The target was the bacteriocin-protection protein from Methylibium: MPGDTLPPHAVEAADRAAWRRWLSRHQGQANGVWLVMARKGSDHEAPTLDEAIDEALCFGWIDSKQGRLDERRSLLWFAPRKPKSAWSGPHQRRAEALEAAGLMQPAGQAKVDEARRSGLWHKPPA

The starting binder was a nanobody (VHH): QVQLVESGGGLAKPGGSLRLSCVATGTIFNIDAMGWYRQAPGKDRELVAEIKDDGNTNYADSVKGRFTISRDDAKNAVYLQMSDLKSEDTAVYYCNIIEVTRSSGIIRFTSYWGQGTRVTVSS

Folding the sequences together gives this model.
Amino acid sequence: MPGDTLPPHAVEAADRAAWRRWLSRHQGQANGVWLVMARKGSDHEAPTLDEAIDEALCFGWIDSKQGRLDERRSLLWFAPRKPKSAWSGPHQRRAEALEAAGLMQPAGQAKVDEARRSGLWHKPPA
Amino acid sequence: QVQLVESGGGLAKPGGSLRLSCVATGTIFNIDAMGWYRQAPGKDRELVAEIKDDGNTNYADSVKGRFTISRDDAKNAVYLQMSDLKSEDTAVYYCNIIEVTRSSGIIRFTSYWGQGTRVTVSS
Repeated sequence: MPGDTLPPHAVEAADRAAWRRWLSRHQGQANGVWLVMARKGSDHEAPTLDEAIDEALCFGWIDSKQGRLDERRSLLWFAPRKPKSAWSGPHQRRAEALEAAGLMQPAGQAKVDEARRSGLWHKPPA
Repeated sequence: QVQLVESGGGLAKPGGSLRLSCVATGTIFNIDAMGWYRQAPGKDRELVAEIKDDGNTNYADSVKGRFTISRDDAKNAVYLQMSDLKSEDTAVYYCNIIEVTRSSGIIRFTSYWGQGTRVTVSS
């Protein structure tokens, strides 16, 4: 049954709260996971793209490559942010919004703080 | 089918107390966490408190020291004791239970939500 089977290291989460709970429990692991996402117009239960990325940042994780699973579902790879990875402008803005909202978790804050100390963080326009 | 029933909301004055209760009906096999979220008018739903399967708790900074979450596994119930209530605590409060299941090597996190109970804090 090709295409009907989730790949190794796949996680299904019904919504943002479920995805946050998975991250909270597994944030310390070295390996990434494929998060199952809903394709546009699909009835598959999943967090939205923005929700998934925001929660990952809270725990020091980051999205990257995409994959296809079937007509209803896609895949997004999440992994712990590597120490010397660059911070994009959009990721910086998301992190700052999460800090301001009090949502950033210790692991995510540590990644942001490290980037600021090491010069990998670009100051947003005043 | 699983249903979460919240109770204990209502009107309170600043400095007052309320106790929210949530009881699950139906079968939930492996509860990973139970918690309370709230949504104030014009705002997104936010986590207030959660209690994990190992008993560890987590609180939003805005309620820490004033609210206490607890659970009763025999009843599949979760409670939120709210003390020193403030006007900014006014919101609809939602119970949440996270179930973890494993099928064919896939880990699934399922989220159950109550219908909400209103808490109003006004002078």

Residues are numbered sequentially along each chain, not by an antibody scheme. The site on the target comprised mainly a strand from Ala10 to Ala13, a loop carrying Ala14 and Asp15, and a helix presenting Ala17, Ala18, Arg21, Trp22 and Arg25. The binder's CDR3 loop paired with the strand, while CDR1 and CDR2 faced the helix. All structures and outcomes described here were predicted computationally, and none was measured.

The first trial combined D53I and F109D. Binder Asp53 had formed a salt bridge with target Arg25, while Phe109 had made backbone hydrogen bonds to Glu12 and Ala14 and rested against Ala18, Arg21 and Trp22. The pair was predicted to impair binding severely, and the starting sequence remained the working design. No reliable pose emerged. Losing a salt bridge or pressing a carboxylate against nonpolar surface could each have been responsible.

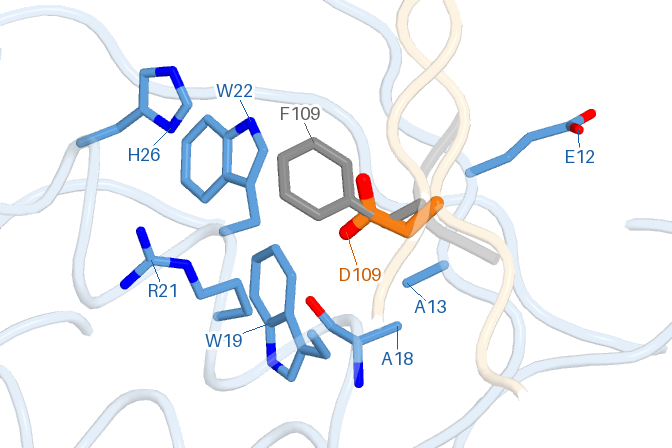
F109D is overlaid on the earlier pose, with the old side chain gray, the new one orange, and target residues including Ala18, Arg21 and Trp22 blue. Here and below, any dashes link polar atoms that lie close in one sampled model; the text goes by what most predictions agree on, which may be fewer bonds.

Trial 2 introduced D32F and K52F. Binder Asp32 had formed salt bridges with target Arg21 and Arg25, and Lys52 had lain against the like-charged Arg21. This variant scored far above the start and became the working design. Phe32 now contacted target Arg21, Trp22, Arg25 and His26, and Phe52 met both arginines. The binder gained hydrogen bonds from the Met34 backbone to target Arg21 and from Glu50 to target Ser24, plus a salt bridge from Asp54 to target Arg25. Its Ala33 and Phe109 lost contact with Arg21, and Phe109 also left Ala18. Aromatic rings pack well against arginine, and removing a charge repulsion probably contributed, although neither substitution was tested alone.

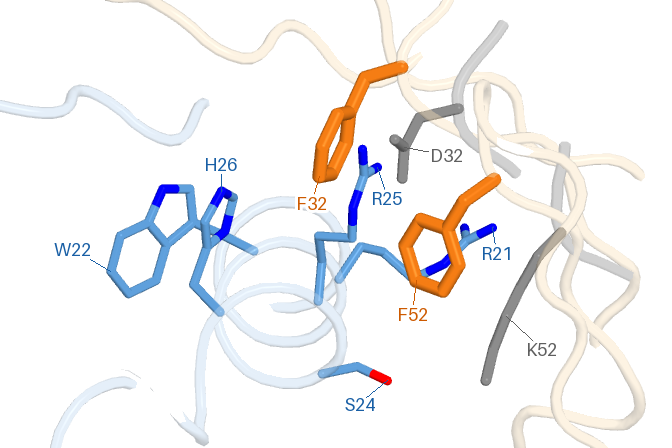
D32F and K52F are shown with target Arg21, Trp22, Ser24, Arg25 and His26.

In trial 3, S111N replaced a CDR3 serine that had hydrogen-bonded to target Asp15. It was expected to hurt binding greatly and was dropped. The complex could not be modelled with confidence. Asparagine can also donate a hydrogen bond, so its greater size or different geometry was the likelier problem.

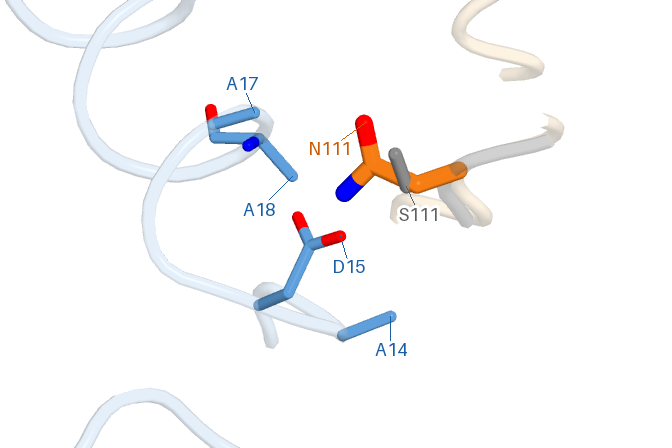
S111N is overlaid on the earlier pose near target Ala14, Asp15, Ala17 and Ala18.

Trial 4 brought together F52W, D54T and R108L. Binder Phe52 had touched target Arg21 and Arg25, Asp54 had paired with Arg25, and Arg108 had formed salt bridges with target Glu12 and Glu45. The variant scored far below the working design. With no dependable pose, the cause stayed uncertain, but the removal of complementary charges and the larger ring were both candidates.

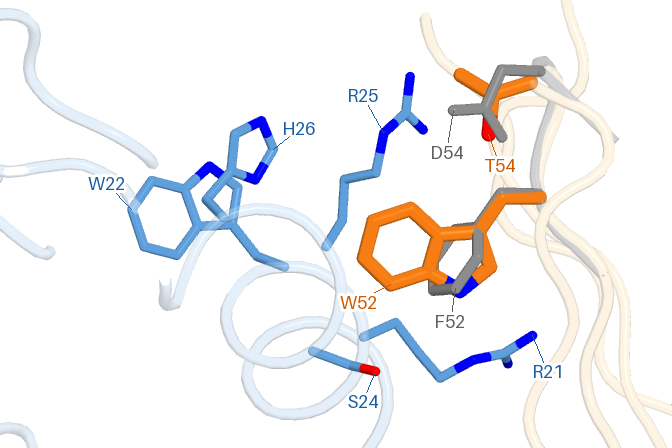
F52W and D54T are overlaid on the earlier pose beside target Arg21, Ser24 and Arg25.

N96Y, in trial 5, altered a CDR3 asparagine that had hydrogen-bonded to target Arg21. The substitution was predicted to diminish binding sharply and was not kept. The binder could not be placed reliably, perhaps because a bulky tyrosine could not reproduce the compact amide's bond.

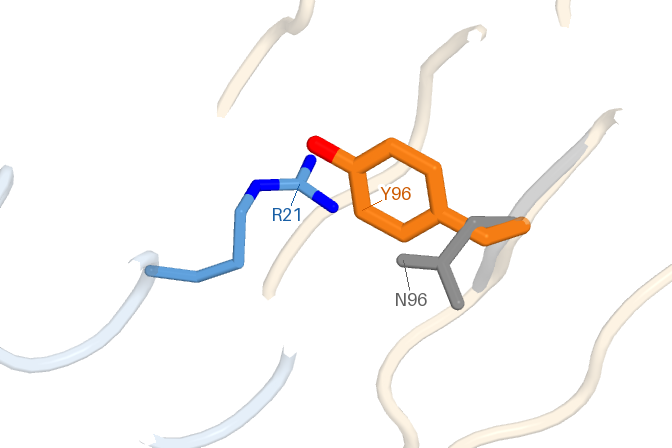
N96Y is overlaid on the earlier pose next to target Arg21.

Trial 6 tested F109L. In the working design, binder Phe109 lay against target Val11 and Trp22, with its backbone bonded to Glu12 and Ala14. The change was predicted to improve binding and was carried forward. Leu109 kept the backbone bonds and nestled among target Ala13, Ala18 and Trp22. Elsewhere, binder Tyr37 gained contact with target Ala17, and binder Asp54 settled against Arg25. The smaller, more flexible leucine probably fitted this nonpolar patch better than the ring had.

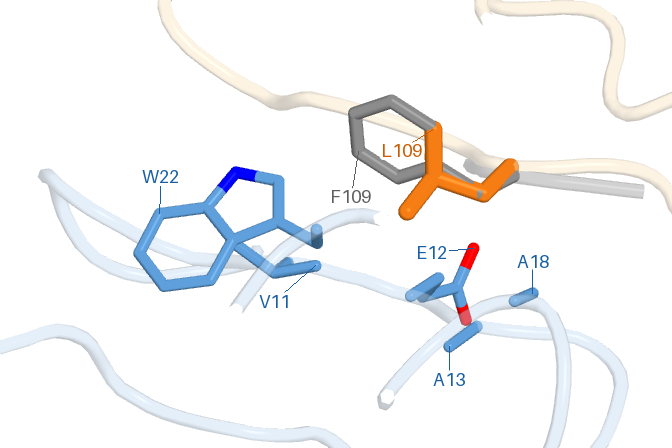
F109L is shown among target Val11, Glu12, Ala13, Ala18 and Trp22.

Trial 7 made S104G at a CDR3 position with no persistent target contact. Predicted binding was essentially unchanged, and the working design kept its serine. Gly104 did not engage the target either, which may explain the indifference, although binder Tyr37 lost its contact with target Ala17.

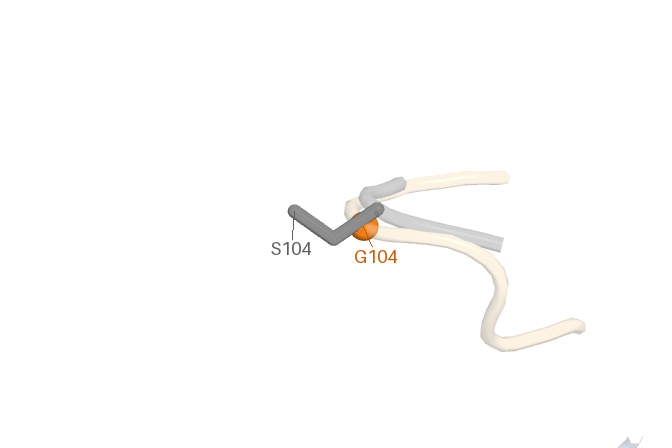
S104G is shown with no target residue near enough to draw.

Trial 8 combined G35A, F52S and L109I. Binder Gly35 had grazed target Arg21, Phe52 had covered Arg21 and Arg25, and Leu109 had occupied the patch of Ala13, Ala18 and Trp22. Together they were expected to hurt binding badly. No trustworthy pose was obtained. Crowding near Arg21, loss of the ring, or isoleucine's branching next to the backbone might each have contributed.

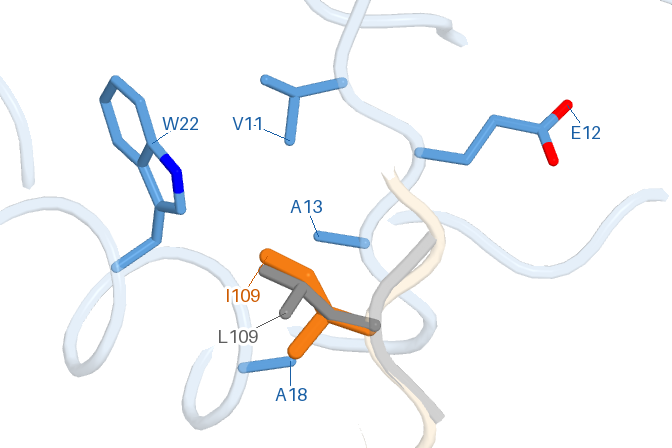
L109I is shown with target Ala13, Ala18 and Trp22.

In trial 9, N58Y accompanied L109A. Binder Asn58 had hydrogen-bonded to target Ser24, while Leu109 had reached from the target's strand to its helix. This variant also scored far below the working design and lacked a credible pose. Alanine would probably leave the nonpolar patch underfilled, but that effect could not be separated from replacing Asn58.

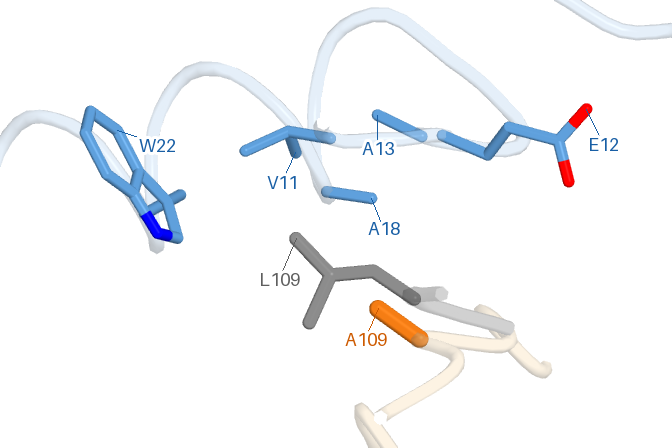
L109A is overlaid on the earlier pose near target Ala13, Ala18 and Trp22.

Trial 10 introduced T57K, T101S and T110R. Of these binder threonines, Thr57 and Thr101 had no lasting contact, and Thr110 only brushed target Ala14. The combination was predicted to boost binding, and all three substitutions entered the working design. Lys57 and Ser101 still made no steady contact, and Arg110 merely skimmed Ala14, so the contacts did not explain the gain.

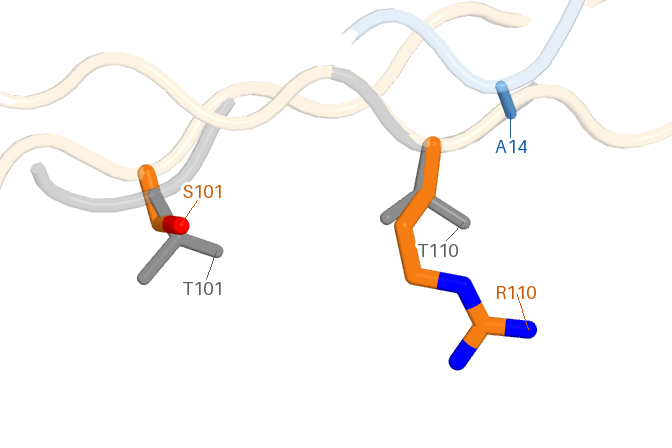
T110R and T101S are shown with target Ala14.

L109R was the sole substitution in trial 11, replacing the binder leucine that sat against target Ala13, Ala18 and Trp22. It was predicted to impair binding heavily and was discarded. No pose could be assigned confidently, and a long, charged side chain was probably ill suited to those nonpolar neighbours.

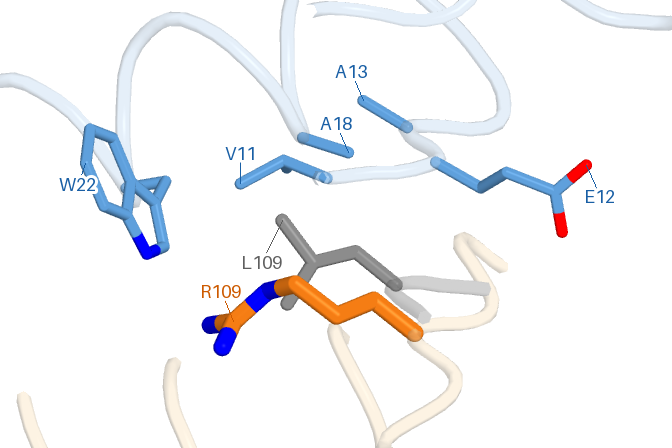
L109R is overlaid on the earlier pose beside target Ala13, Ala18 and Trp22.

Trial 12 paired F52Q with I107L. Binder Phe52 had lain on target Arg21 and Arg25, while Ile107 had touched Val11 and made backbone hydrogen bonds to Ala10 and Glu12. The variant scored below the working design. Gln52 bonded to target Ser24 and kept Arg25 but lost Arg21. Leu107 retained the backbone bonds without the Val11 contact, and binder Leu109 lost target Ala13. Reduced packing at either position plausibly outweighed the new hydrogen bond.

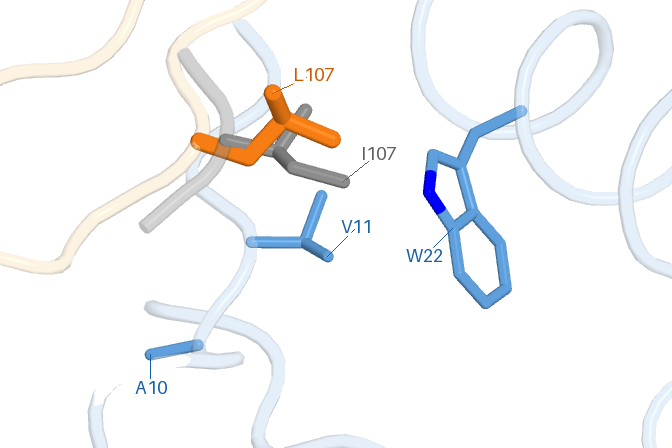
I107L is shown with target Ala10, Val11 and Trp22.

Trial 13, N96L, revisited the binder asparagine bonded to target Arg21. The substitution was expected to hurt binding substantially. Leu96 still touched Arg21 but made no hydrogen bond. Because leucine and asparagine are similar in size, this suggested that the polar bond itself mattered, consistent with the N96Y result.

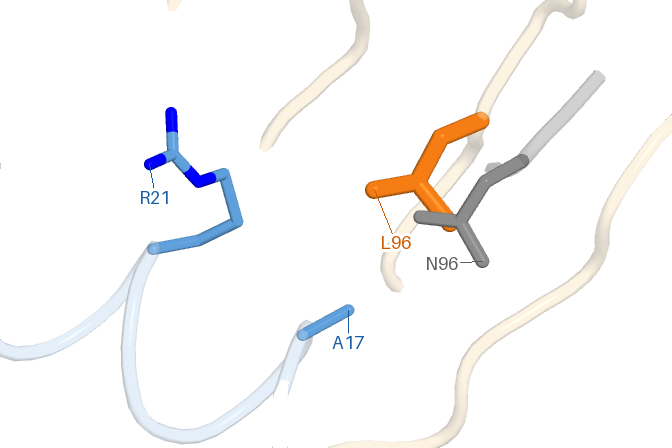
N96L is shown with target Ala17 and Arg21.

Trial 14 combined F32W and S111T. Binder Phe32 had contacted target Arg21, Trp22, Arg25 and His26, and Ser111 had bonded to Asp15. The pair was predicted to diminish binding markedly. Trp32 no longer reached His26, and binder Ala33 lost a contact with Arg21 that it had by then regained. Thr111 kept the hydrogen bond and also pressed against Asp15. Extra bulk at either position may have disturbed the fit, although these modest changes hardly accounted for so large a loss.

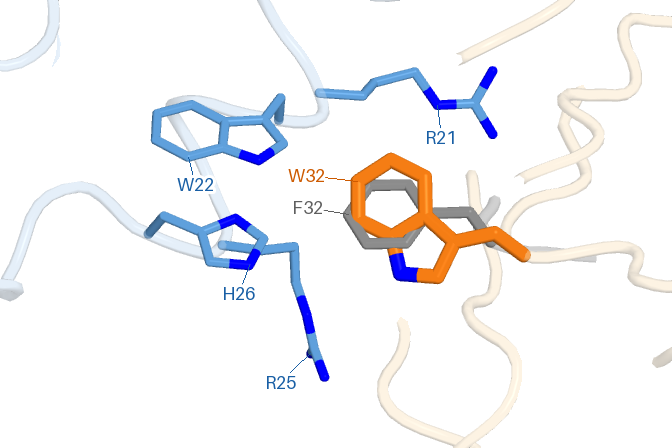
F32W is shown with target Arg21, Trp22, Arg25 and His26.

Trial 15 made F52W, D54Y and S111V. Binder Phe52 had met target Arg21 and Arg25, Asp54 had formed a salt bridge with Arg25, and Ser111 had bonded to Asp15. The variant scored far below the working design, with no reliable pose. It enlarged the ring while removing both a charge and a hydroxyl, any of which could have been costly.

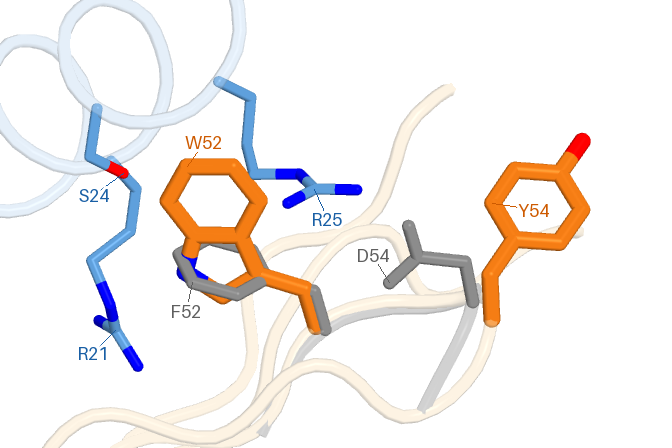
F52W and D54Y are overlaid on the earlier pose near target Arg21, Ser24 and Arg25.

The best design overall came from trial 10 and scored far above the start. It carried D32F, K52F, T57K, T101S, F109L and T110R: QVQLVESGGGLAKPGGSLRLSCVATGTIFNIFAMGWYRQAPGKDRELVAEIFDDGNKNYADSVKGRFTISRDDAKNAVYLQMSDLKSEDTAVYYCNIIEVSRSSGIIRLRSYWGQGTRVTVSS

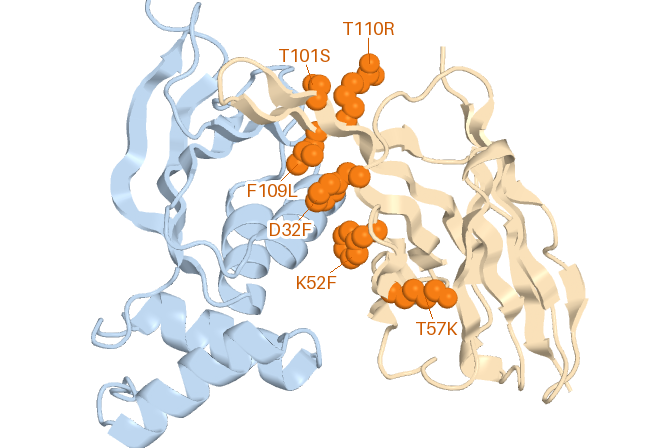
The final complex is shown with the target pale blue, the binder pale orange, and side chains that differ from the start as orange spheres.

Along the target's helix, the predictions favored phenylalanines at binder positions 32 and 52, introduced as a pair, lying against Arg21 and Arg25. Polar binder residues surrounded them, with Asn96 hydrogen-bonding to Arg21, and Glu50 and Asp54 forming salt bridges to Arg21 and Arg25, respectively. Along the strand and loop, they favored backbone pairing through binder Ile107 and Leu109, with Arg108 opposite target Glu12 and the small hydroxyl of Ser111 directed at Asp15. Position 109 was best served by a medium-sized nonpolar side chain, leucine, against target Ala13, Ala18 and Trp22.

The clearest things to avoid, each tested alone, were arginine at binder position 109, leucine or tyrosine at 96, and asparagine at 111. Tryptophan at 32 or 52, polar replacements for Phe52, and loss of the charges at 54 or 108 were disfavored only in combination, so those cautions remained tentative.